The target is the transcriptional regulator MraZ from Cyclobacteriaceae, or possibly one domain of it.

Target sequence: MGVFTGDYICKLDAKGRLVLPARLKASLPESPSNELYLRKGLENCLVLRTHLEAKKEYSLLANLDATDERVRDFQRAYFRREVIVEMDSAGRILIPKNLLLYAKLEDSASVIGIGTRIEIWNTESLDAREEAALGNYAAMYSEFMGKNG

The site spans several helices and the neighboring strands and loops. The target's Leu60, Leu61, Leu64, Phe74 and Tyr78 form a hydrophobic surface, and its Leu42 sits on a separate loop. Its Arg49, Glu53, Lys56, Glu57 and Arg117 make up a patch of mixed charge.

Starting binder sequence: SFPEKVLQSLRKMPKPPSPEELPKMIFDAKKELLEIYKKEFPDFSEKDYQEFLSDASALQDLMVAIWQFFVEQWEASQ

Predicted starting complex, target first:
């Protein structure tokens, strides 16, 4: 079962703080802290993950063969790019400026729950991607959900 | 392990896949992971499916992170 669902428009304040929608906040699993894990997504969006999800990623990362120098370089790069955000009592997270720039976020964002994670998007960018995807919807549905599945 | 094999394969490509190629690679990896789960867990309960979804999400996130770093390295070398 997916944990996070819904599509929300959220305001960003001048410091880059975003109030997490109450329904997404209520869907957060029990955690030893209010920490969430923020990274760049594939499509110039941000991906917000829970502690449990981050732990699975860390375990898989740790199982890579670290006698290979390139694996060690990636492991270092991975953690240098992990942003741990602490949700405050009002449900706000602070998005660092470099991630705001990457995702082209200014005074608002689209926040969507997509099962195991939350994505944070420039609303115009998200709408444009959906418009393009709808043009190929039947083909995509057949490929991903069709007879092969 | 299959997830480690996928990540190593991606890292070894002569250049990073395009932003259009990577989603297909992720989909194929997750699909193969699901087949591995179905084979390993013959009864394939709701709990097994939830574990699969979580593992698939972790694999996807690492594939994206490797790709992003690979793109940075490749661009710096051009």
């Amino acid at each position: 079962m997916g944990v996070f669902t819904g599509d929300y428009i959220c305001k960003l304040d001048a410091k880059g703080r975003l109030v997490l929608p109450a329904r997404l906040k209520a869907s957060l699993p029990e955690s030893p802290s209010n920490e969430l894990y923020l990274r760049k997504g594939l499509e110039n969006c941000l991906v917000l993950r829970t502690h449990l999800e981050a732990k699975k990623e860390y375990s898989l990362l740790a199982n890579l063969d670290a006698t290979d120098e390139r694996v060690r370089d990636f492991q270092r790069a991975y953690f240098r790019r992990e942003v741990i955000v602490e949700m405050d009592s009002a449900g706000r997270i602070l998005i660092p400026k470099n991630l705001l720039l990457y995702a082209k976020l200014e005074d608002s964002a689209s926040v969507i729950g997509i099962g195991t994670r939350i994505e944070i998007w420039n609303t115009e960018s998200l709408d444009a991607r959906e418009e393009a995807a709808l043009g190929n919807y039947a083909a995509m549905y057949s490929e991903f959900m069709g007879k092969n599945g | 392990s299959f997830p480690e094999k996928v990540l190593q394969s991606l890292r070894k490509m002569p250049k990073p896949p395009s932003p259009e190629e990577l989603p297909k690679m992720i989909f194929d990896a997750k699909k193969e992971l699901l087949e591995i789960y179905k084979k390993e867990f013959p009864d394939f309960s709701e709990k097994d499916y939830q574990e699969f979804l979580s593992d698939a999400s972790a694999l996807q996130d690492l594939m994206v992170a490797i790709w992003q770093f690979f793109v940075e390295q490749w661009e710096a070398s051009q």

This 78-residue minibinder lays its third helix along the site, with further contacts from helices 1 and 2. All structures and binding effects described here come from computation rather than measurement. Each trial edits the incumbent, the best design so far.

Could I trouble you to assess whether changing the binder's Arg11 to Gly, Lys24 to Arg and Phe69 to Ile makes it a better or a worse binder?

Prediction: A far worse binder, which cannot be placed reliably on the target. In the incumbent, Arg11 and Lys24 form salt bridges with the target's Asp68 and Glu143, while Phe69 rests against the target's Asp73, Phe74 and Ala77. Glycine may destabilize helix 1, and isoleucine may cover less surface than the ring, but the effects cannot be separated.

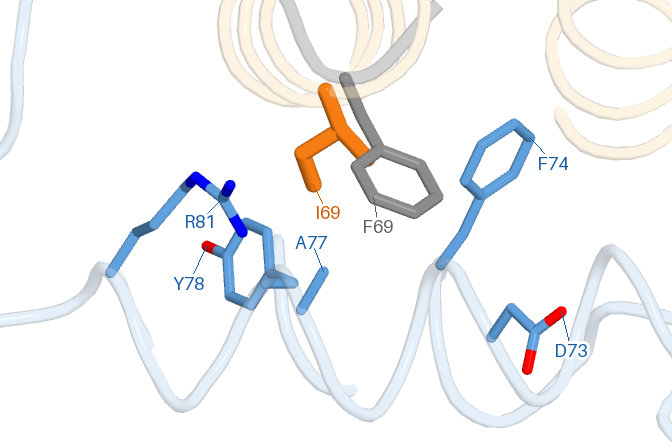
Phe69 to Ile, with the old side chain gray, the new one orange, and target residues, including Asp73, Phe74 and Ala77, blue. Dashes in these pictures mark polar contacts in a single prediction; a bond that most other predictions lack is treated as absent in the text.

Is predicted binding worse or better with Asp61 to Asn in the binder's helix 3?

Prediction: Better. Aspartate forms salt bridges with the target's Arg49 and Arg117 but also lies near its negative Glu53 and Glu57. Asparagine gives up the bridges and hydrogen bonds to Glu57, while elsewhere the binder's Phe27 loses contact with the target's Phe144. Relief from repulsion seems to outweigh these losses, and Asn61 is carried forward.

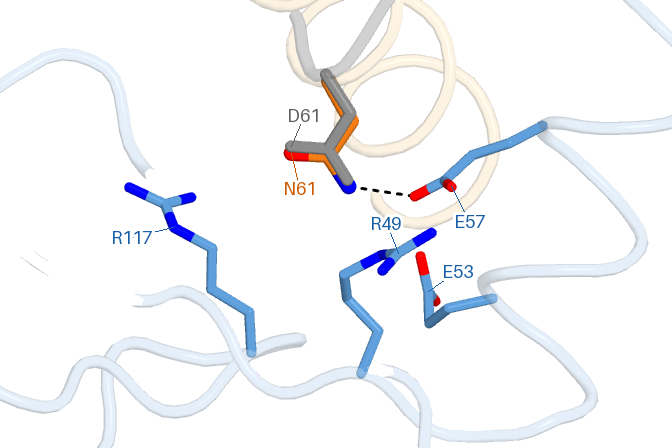
Asp61 to Asn among the target's Arg49, Glu53, Glu57 and Arg117.

Would you kindly tell me whether Ala58 to Leu, in the same helix, is a gain or a loss for binding?

Prediction: Seemingly a large loss. Alanine fits against the target's Lys56 and Glu57. Leucine also reaches the target's Leu60, but the binder shifts, and its Ser54 loses both a hydrogen bond to the target's Glu53 and its packing against Lys56. Although helix 1 picks up new contacts, the extra bulk probably keeps helix 3 from seating closely.

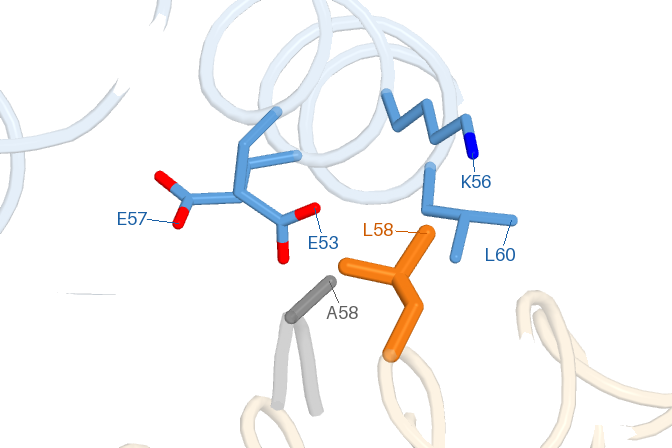
Ala58 to Leu beside the target's Glu53, Lys56, Glu57 and Leu60.

Tighter or looser modelled binding after the binder edits Lys24 to Ile, Val64 to Ser and Phe69 to Trp?

Prediction: Much looser, and no dependable bound arrangement emerges. In this incumbent, Lys24 has no steady partner, Val64 touches the target's Leu42, and Phe69 lies against the target's Asp73, Phe74 and Ala77. Serine may sacrifice a hydrophobic contact and tryptophan may be too large, though any of the edits could be responsible.

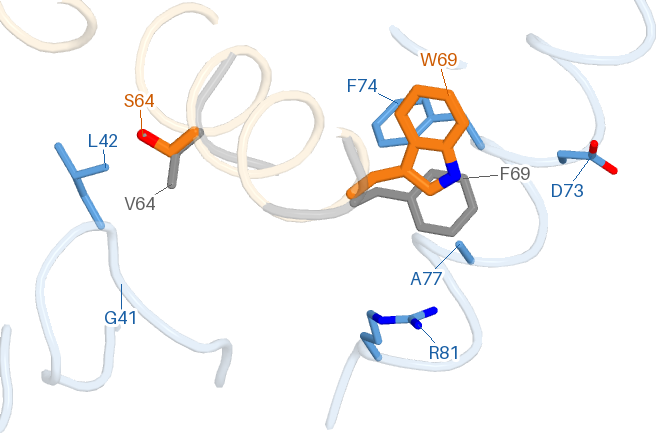
Phe69 to Trp and Val64 to Ser, overlaid on the incumbent's pose, with the target's Leu42, Asp73, Phe74 and Ala77.

When you have a moment, how does a binder with Asn61 to Lys compare with the incumbent in expected affinity?

Prediction: It falls far short, and its position on the target becomes uncertain. Asparagine hydrogen bonds to the target's Glu57, whereas lysine would bring a long, positive side chain near the target's Arg49 and Arg117. Since aspartate also trails asparagine, this patch of mixed charge appears to prefer a compact, neutral partner.

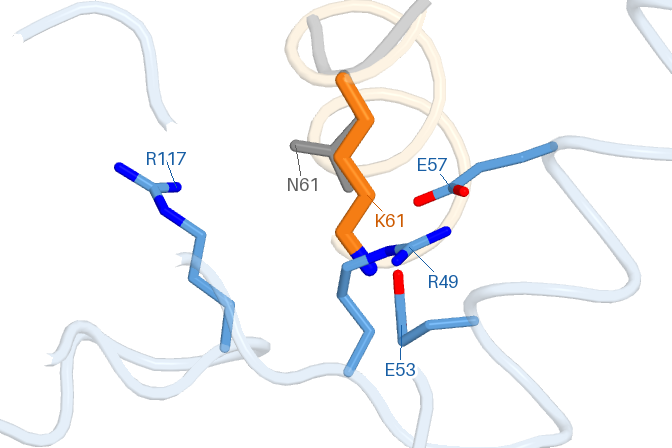
Asn61 to Lys, overlaid on the incumbent's pose, with the target's Arg49, Glu53, Glu57 and Arg117.

Could you assess whether Glu4 to Phe, in helix 1, makes this a better or a worse binder?

Prediction: A worse binder. Glutamate lies against the target's Asn63 and Leu64. The ring keeps Asn63 but trades Leu64 for Leu60, and the binder's Leu62 gains contact with the target's Phe74. A bulky ring may fit this spot poorly, despite the hydrophobic neighbors.

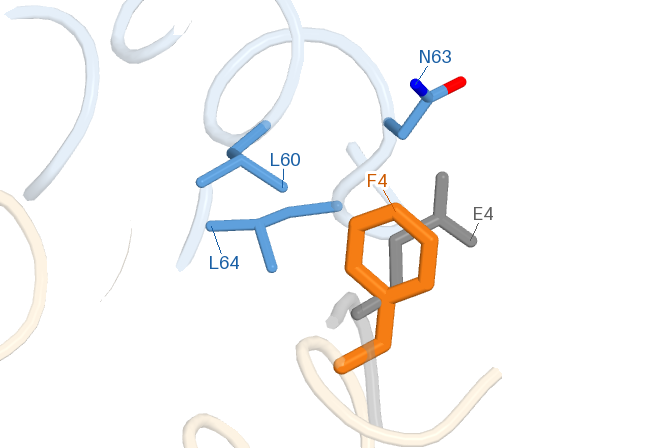
Glu4 to Phe near the target's Leu60, Asn63 and Leu64.

Is computed binding worse or better with Glu4 to Tyr at that same binder position?

Prediction: Worse. Tyrosine likewise leaves the target's Leu64 for Leu60, and it adds a hydrogen bond to the target's Asn63. That bond does not rescue it, which suggests that the trouble is the ring's size or placement.

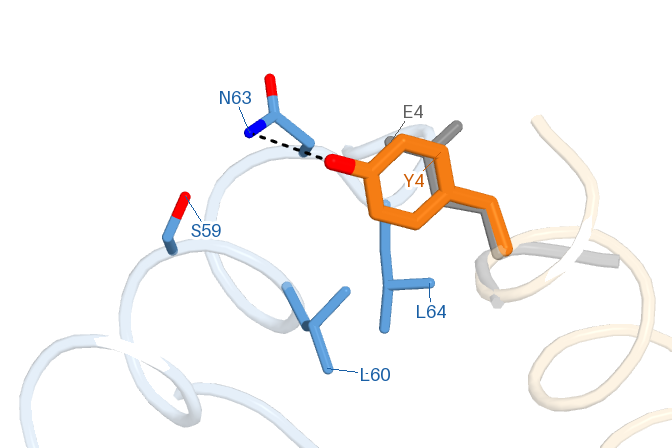
Glu4 to Tyr near the target's Ser59, Leu60, Asn63 and Leu64.

In your view, is Lys24 to Leu, in the binder's helix 2, a gain or a loss for binding?

Prediction: Seemingly a large loss, with no trustworthy placement of the binder. Lys24 has no lasting contact with the target in the incumbent, so the contacts do not explain this result. Its charge may matter at longer range, or a polar surface here may support the binder's fold.

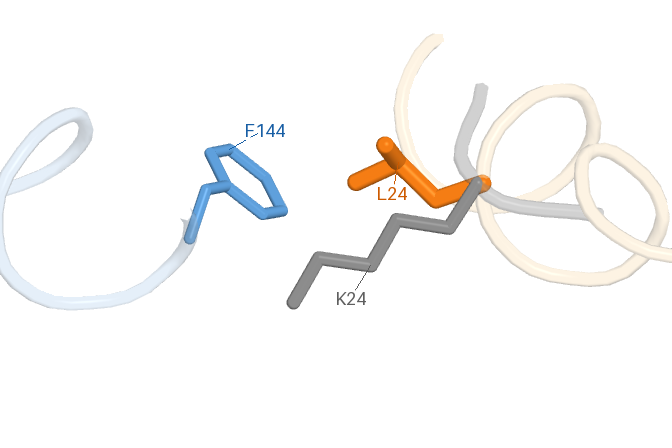
Lys24 to Leu, overlaid on the incumbent's pose, with the target's Phe144.

Tighter or looser predicted binding after Ser57 to Thr in the binder's helix 3?

Prediction: Looser. Serine hydrogen bonds to the target's Glu53 and Thr116, while threonine keeps only Thr116. The binder's Gln68 also loses its bond to the backbone of the target's Lys40, although the binder's Phe27 regains the target's Phe144. The added methyl group may disturb a closely fitted polar network.

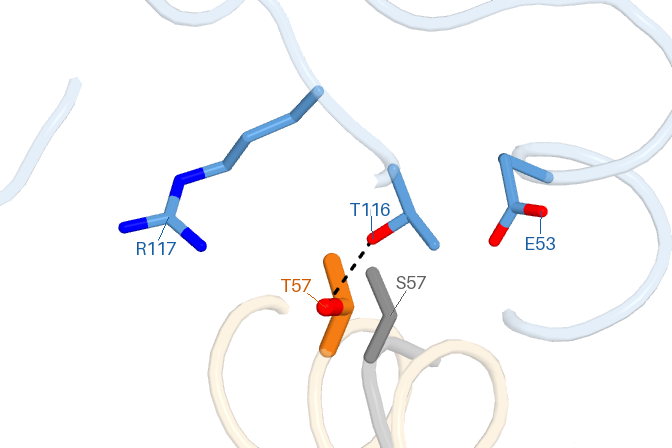
Ser57 to Thr beside the target's Glu53, Thr116 and Arg117.

I would like to know how a binder with Arg11 to His, Leu22 to Phe and Gln68 to Asp compares with the incumbent in modelled affinity. What do you expect?

Prediction: It matches the incumbent closely and is not kept. His11 gives up the salt bridge to the target's Asp68, but meets its Val71 and Phe74 and makes a backbone hydrogen bond with its Arg70. Phe22 touches the target's Leu42, as leucine does. The binder's new Asp68 swaps hydrogen bonds to the target's backbone at Lys40 and Gly41 for a salt bridge with Lys40. Gains and losses may cancel, or each may be small.

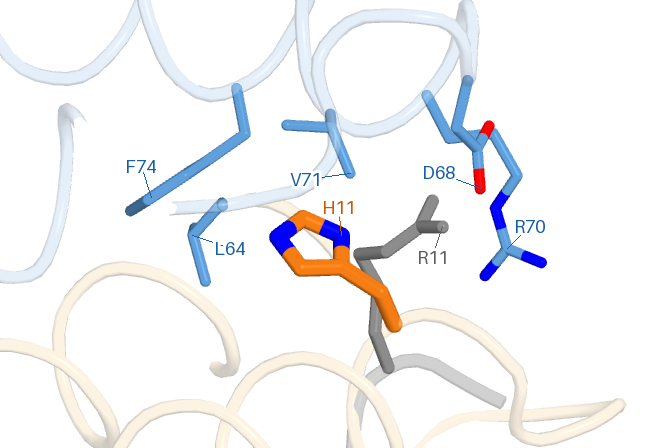
Arg11 to His with the target's Asp68, Arg70, Val71 and Phe74.

Could I trouble you to judge whether Ser54 to Asp, in helix 3, gives a better or a worse binder?

Prediction: A far worse binder, with no convincing docked structure. Serine hydrogen bonds to the target's Glu53 and Lys56. Aspartate would put a larger, negative group beside Glu53, so repulsion and crowding are plausible causes.

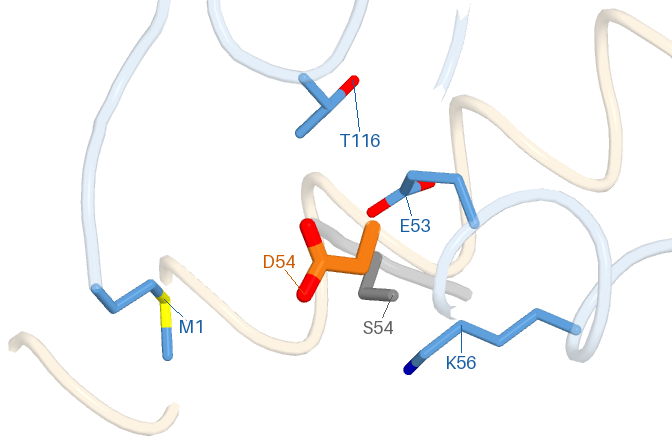
Ser54 to Asp with the target's Met1, Glu53, Lys56 and Thr116.

Is modelled binding worse or better with Arg11 to Leu in the binder's helix 1?

Prediction: Better. Arginine pairs with the target's Asp68 but sits close to its positive Arg70. Leucine instead settles against the target's Val71 and Phe74 and makes a backbone hydrogen bond with Arg70. The binder's Glu4 and Gln8 also gain hydrogen bonds, to the target's Asn63 and Asp65 backbone respectively. Replacing repulsion with hydrophobic packing probably helps. Histidine makes similar contacts without a gain, but its companion edits cloud that comparison. Leu11 joins Asn61 in the incumbent.

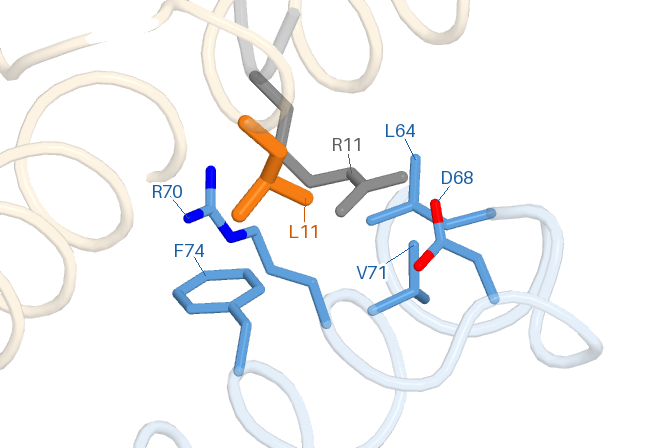
Arg11 to Leu with the target's Asp68, Arg70, Val71 and Phe74.

Would you kindly say whether Phe52 to Trp, in the binder's helix 3, is a gain or a loss?

Prediction: Seemingly neither; it is a wash. Neither ring makes a lasting contact with the target, which probably explains the indifference. Phe52 stays.

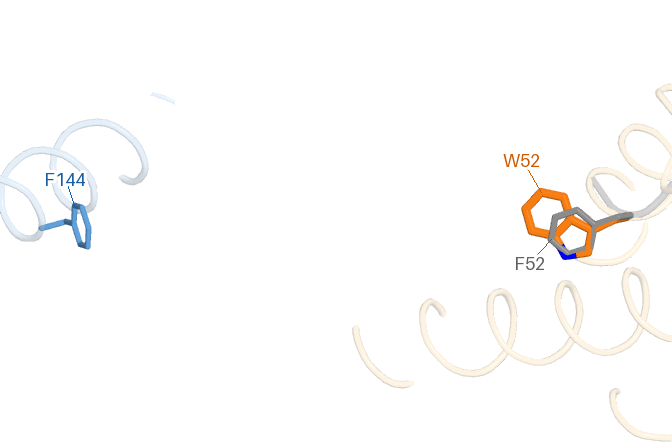
Phe52 to Trp with the target's Phe144.

Tighter or looser computed binding after Gln60 to Glu, also in the binder's helix 3?

Prediction: Neither, really. Glutamine only grazes the target's Arg117, while glutamate forms a salt bridge with it. The cost of drawing charged groups away from water may offset their attraction. The edit is not kept.

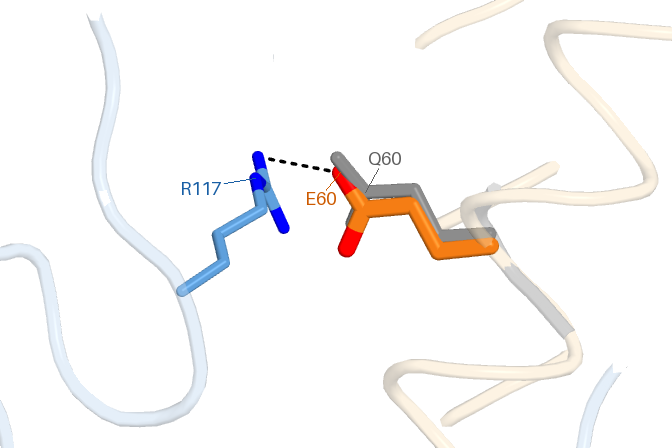
Gln60 to Glu beside the target's Arg117.

When you have a moment, how does a binder with Glu4 to Val, Pro23 to Lys and Phe70 to Met compare with the incumbent in expected affinity?

Prediction: It outperforms the incumbent, and all three edits are carried forward. Val4 loses the hydrogen bond to the target's Asn63 but touches both Asn63 and Leu64, unlike the aromatic replacements. In helix 2, Pro23 only brushes the target's Leu42, whereas Lys23 lies against it and forms a salt bridge with the target's Glu43, albeit near its positive Arg129. In helix 3, Met70 has less contact with the target's Arg70 than Phe70 does. No single edit can take the credit.

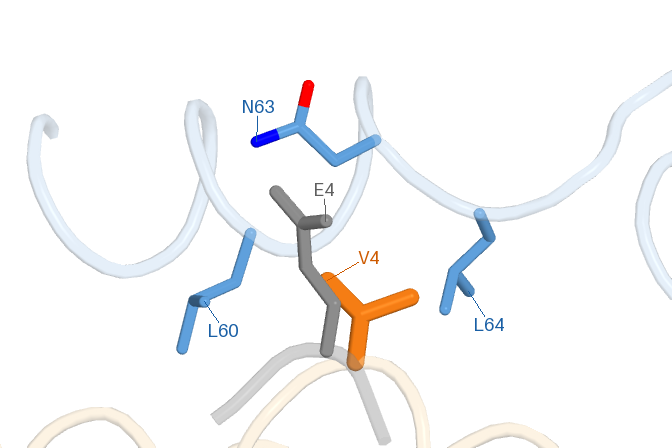
Glu4 to Val near the target's Leu60, Asn63 and Leu64.

Could you assess whether Leu62 to Met, in helix 3, makes this a better or a worse binder?

Prediction: Neither; it stays comparable. Methionine keeps leucine's contacts with the target's Glu57, Leu60, Leu61 and Tyr78 and adds Phe74, while the binder's Pro3 loses touch with Leu60. Either hydrophobic side chain seems to fill the space adequately, and Leu62 stays.

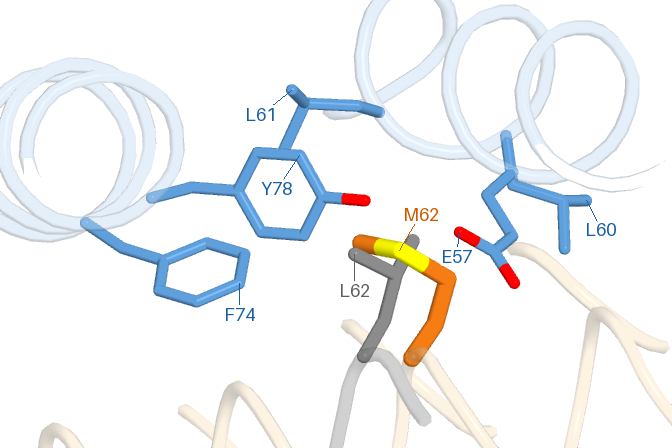
Leu62 to Met among the target's Glu57, Leu60, Leu61, Phe74 and Tyr78.

The best design overall carries Glu4 to Val, Arg11 to Leu, Pro23 to Lys, Asp61 to Asn and Phe70 to Met. It is predicted to bind far better than the start, and its interface is modelled with confidence.

Final binder sequence: SFPVKVLQSLLKMPKPPSPEELKKMIFDAKKELLEIYKKEFPDFSEKDYQEFLSDASALQNLMVAIWQFMVEQWEASQ

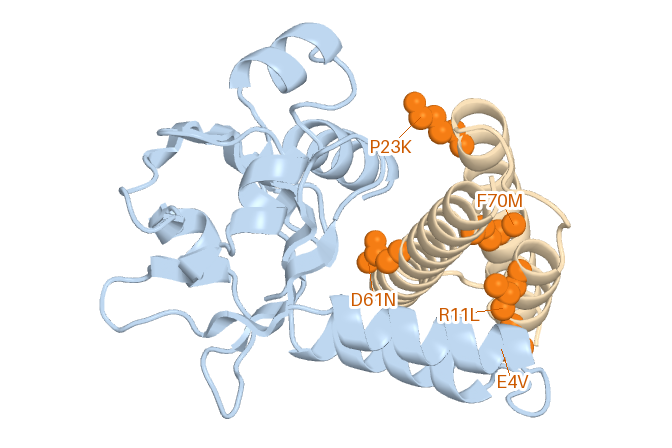
The whole final complex, with the target pale blue, the binder pale orange, and side chains that differ from the start as orange spheres.

The predictions favor a binder that covers the target's hydrophobic surface with nonpolar side chains. Helix 3 supplies leucine or methionine at position 62, together with Ala65, Ile66 and Phe69, around the target's Phe74 and Tyr78. Helix 1 extends the cover with Leu7 and Leu11, and it accommodates valine at position 4. The binder's Leu22, Lys23, Val64 and Trp67 gather around the target's Leu42.

Facing the patch of mixed charge, the predictions favor small, neutral binder residues: serine at 54 and 57, alanine at 58 and asparagine at 61. To either side, the binder's Glu51 and Asp55 pair with the target's Lys56, and its Glu72 with the target's Arg81, though no trial tests these pairs. The predictions argue against aspartate or lysine at binder position 61, aspartate at 54, extra bulk at 57 or 58, aromatic rings at 4 and leucine in place of Lys24. Replacing Val64 or Phe69 also looks risky, although that evidence comes only from combined edits.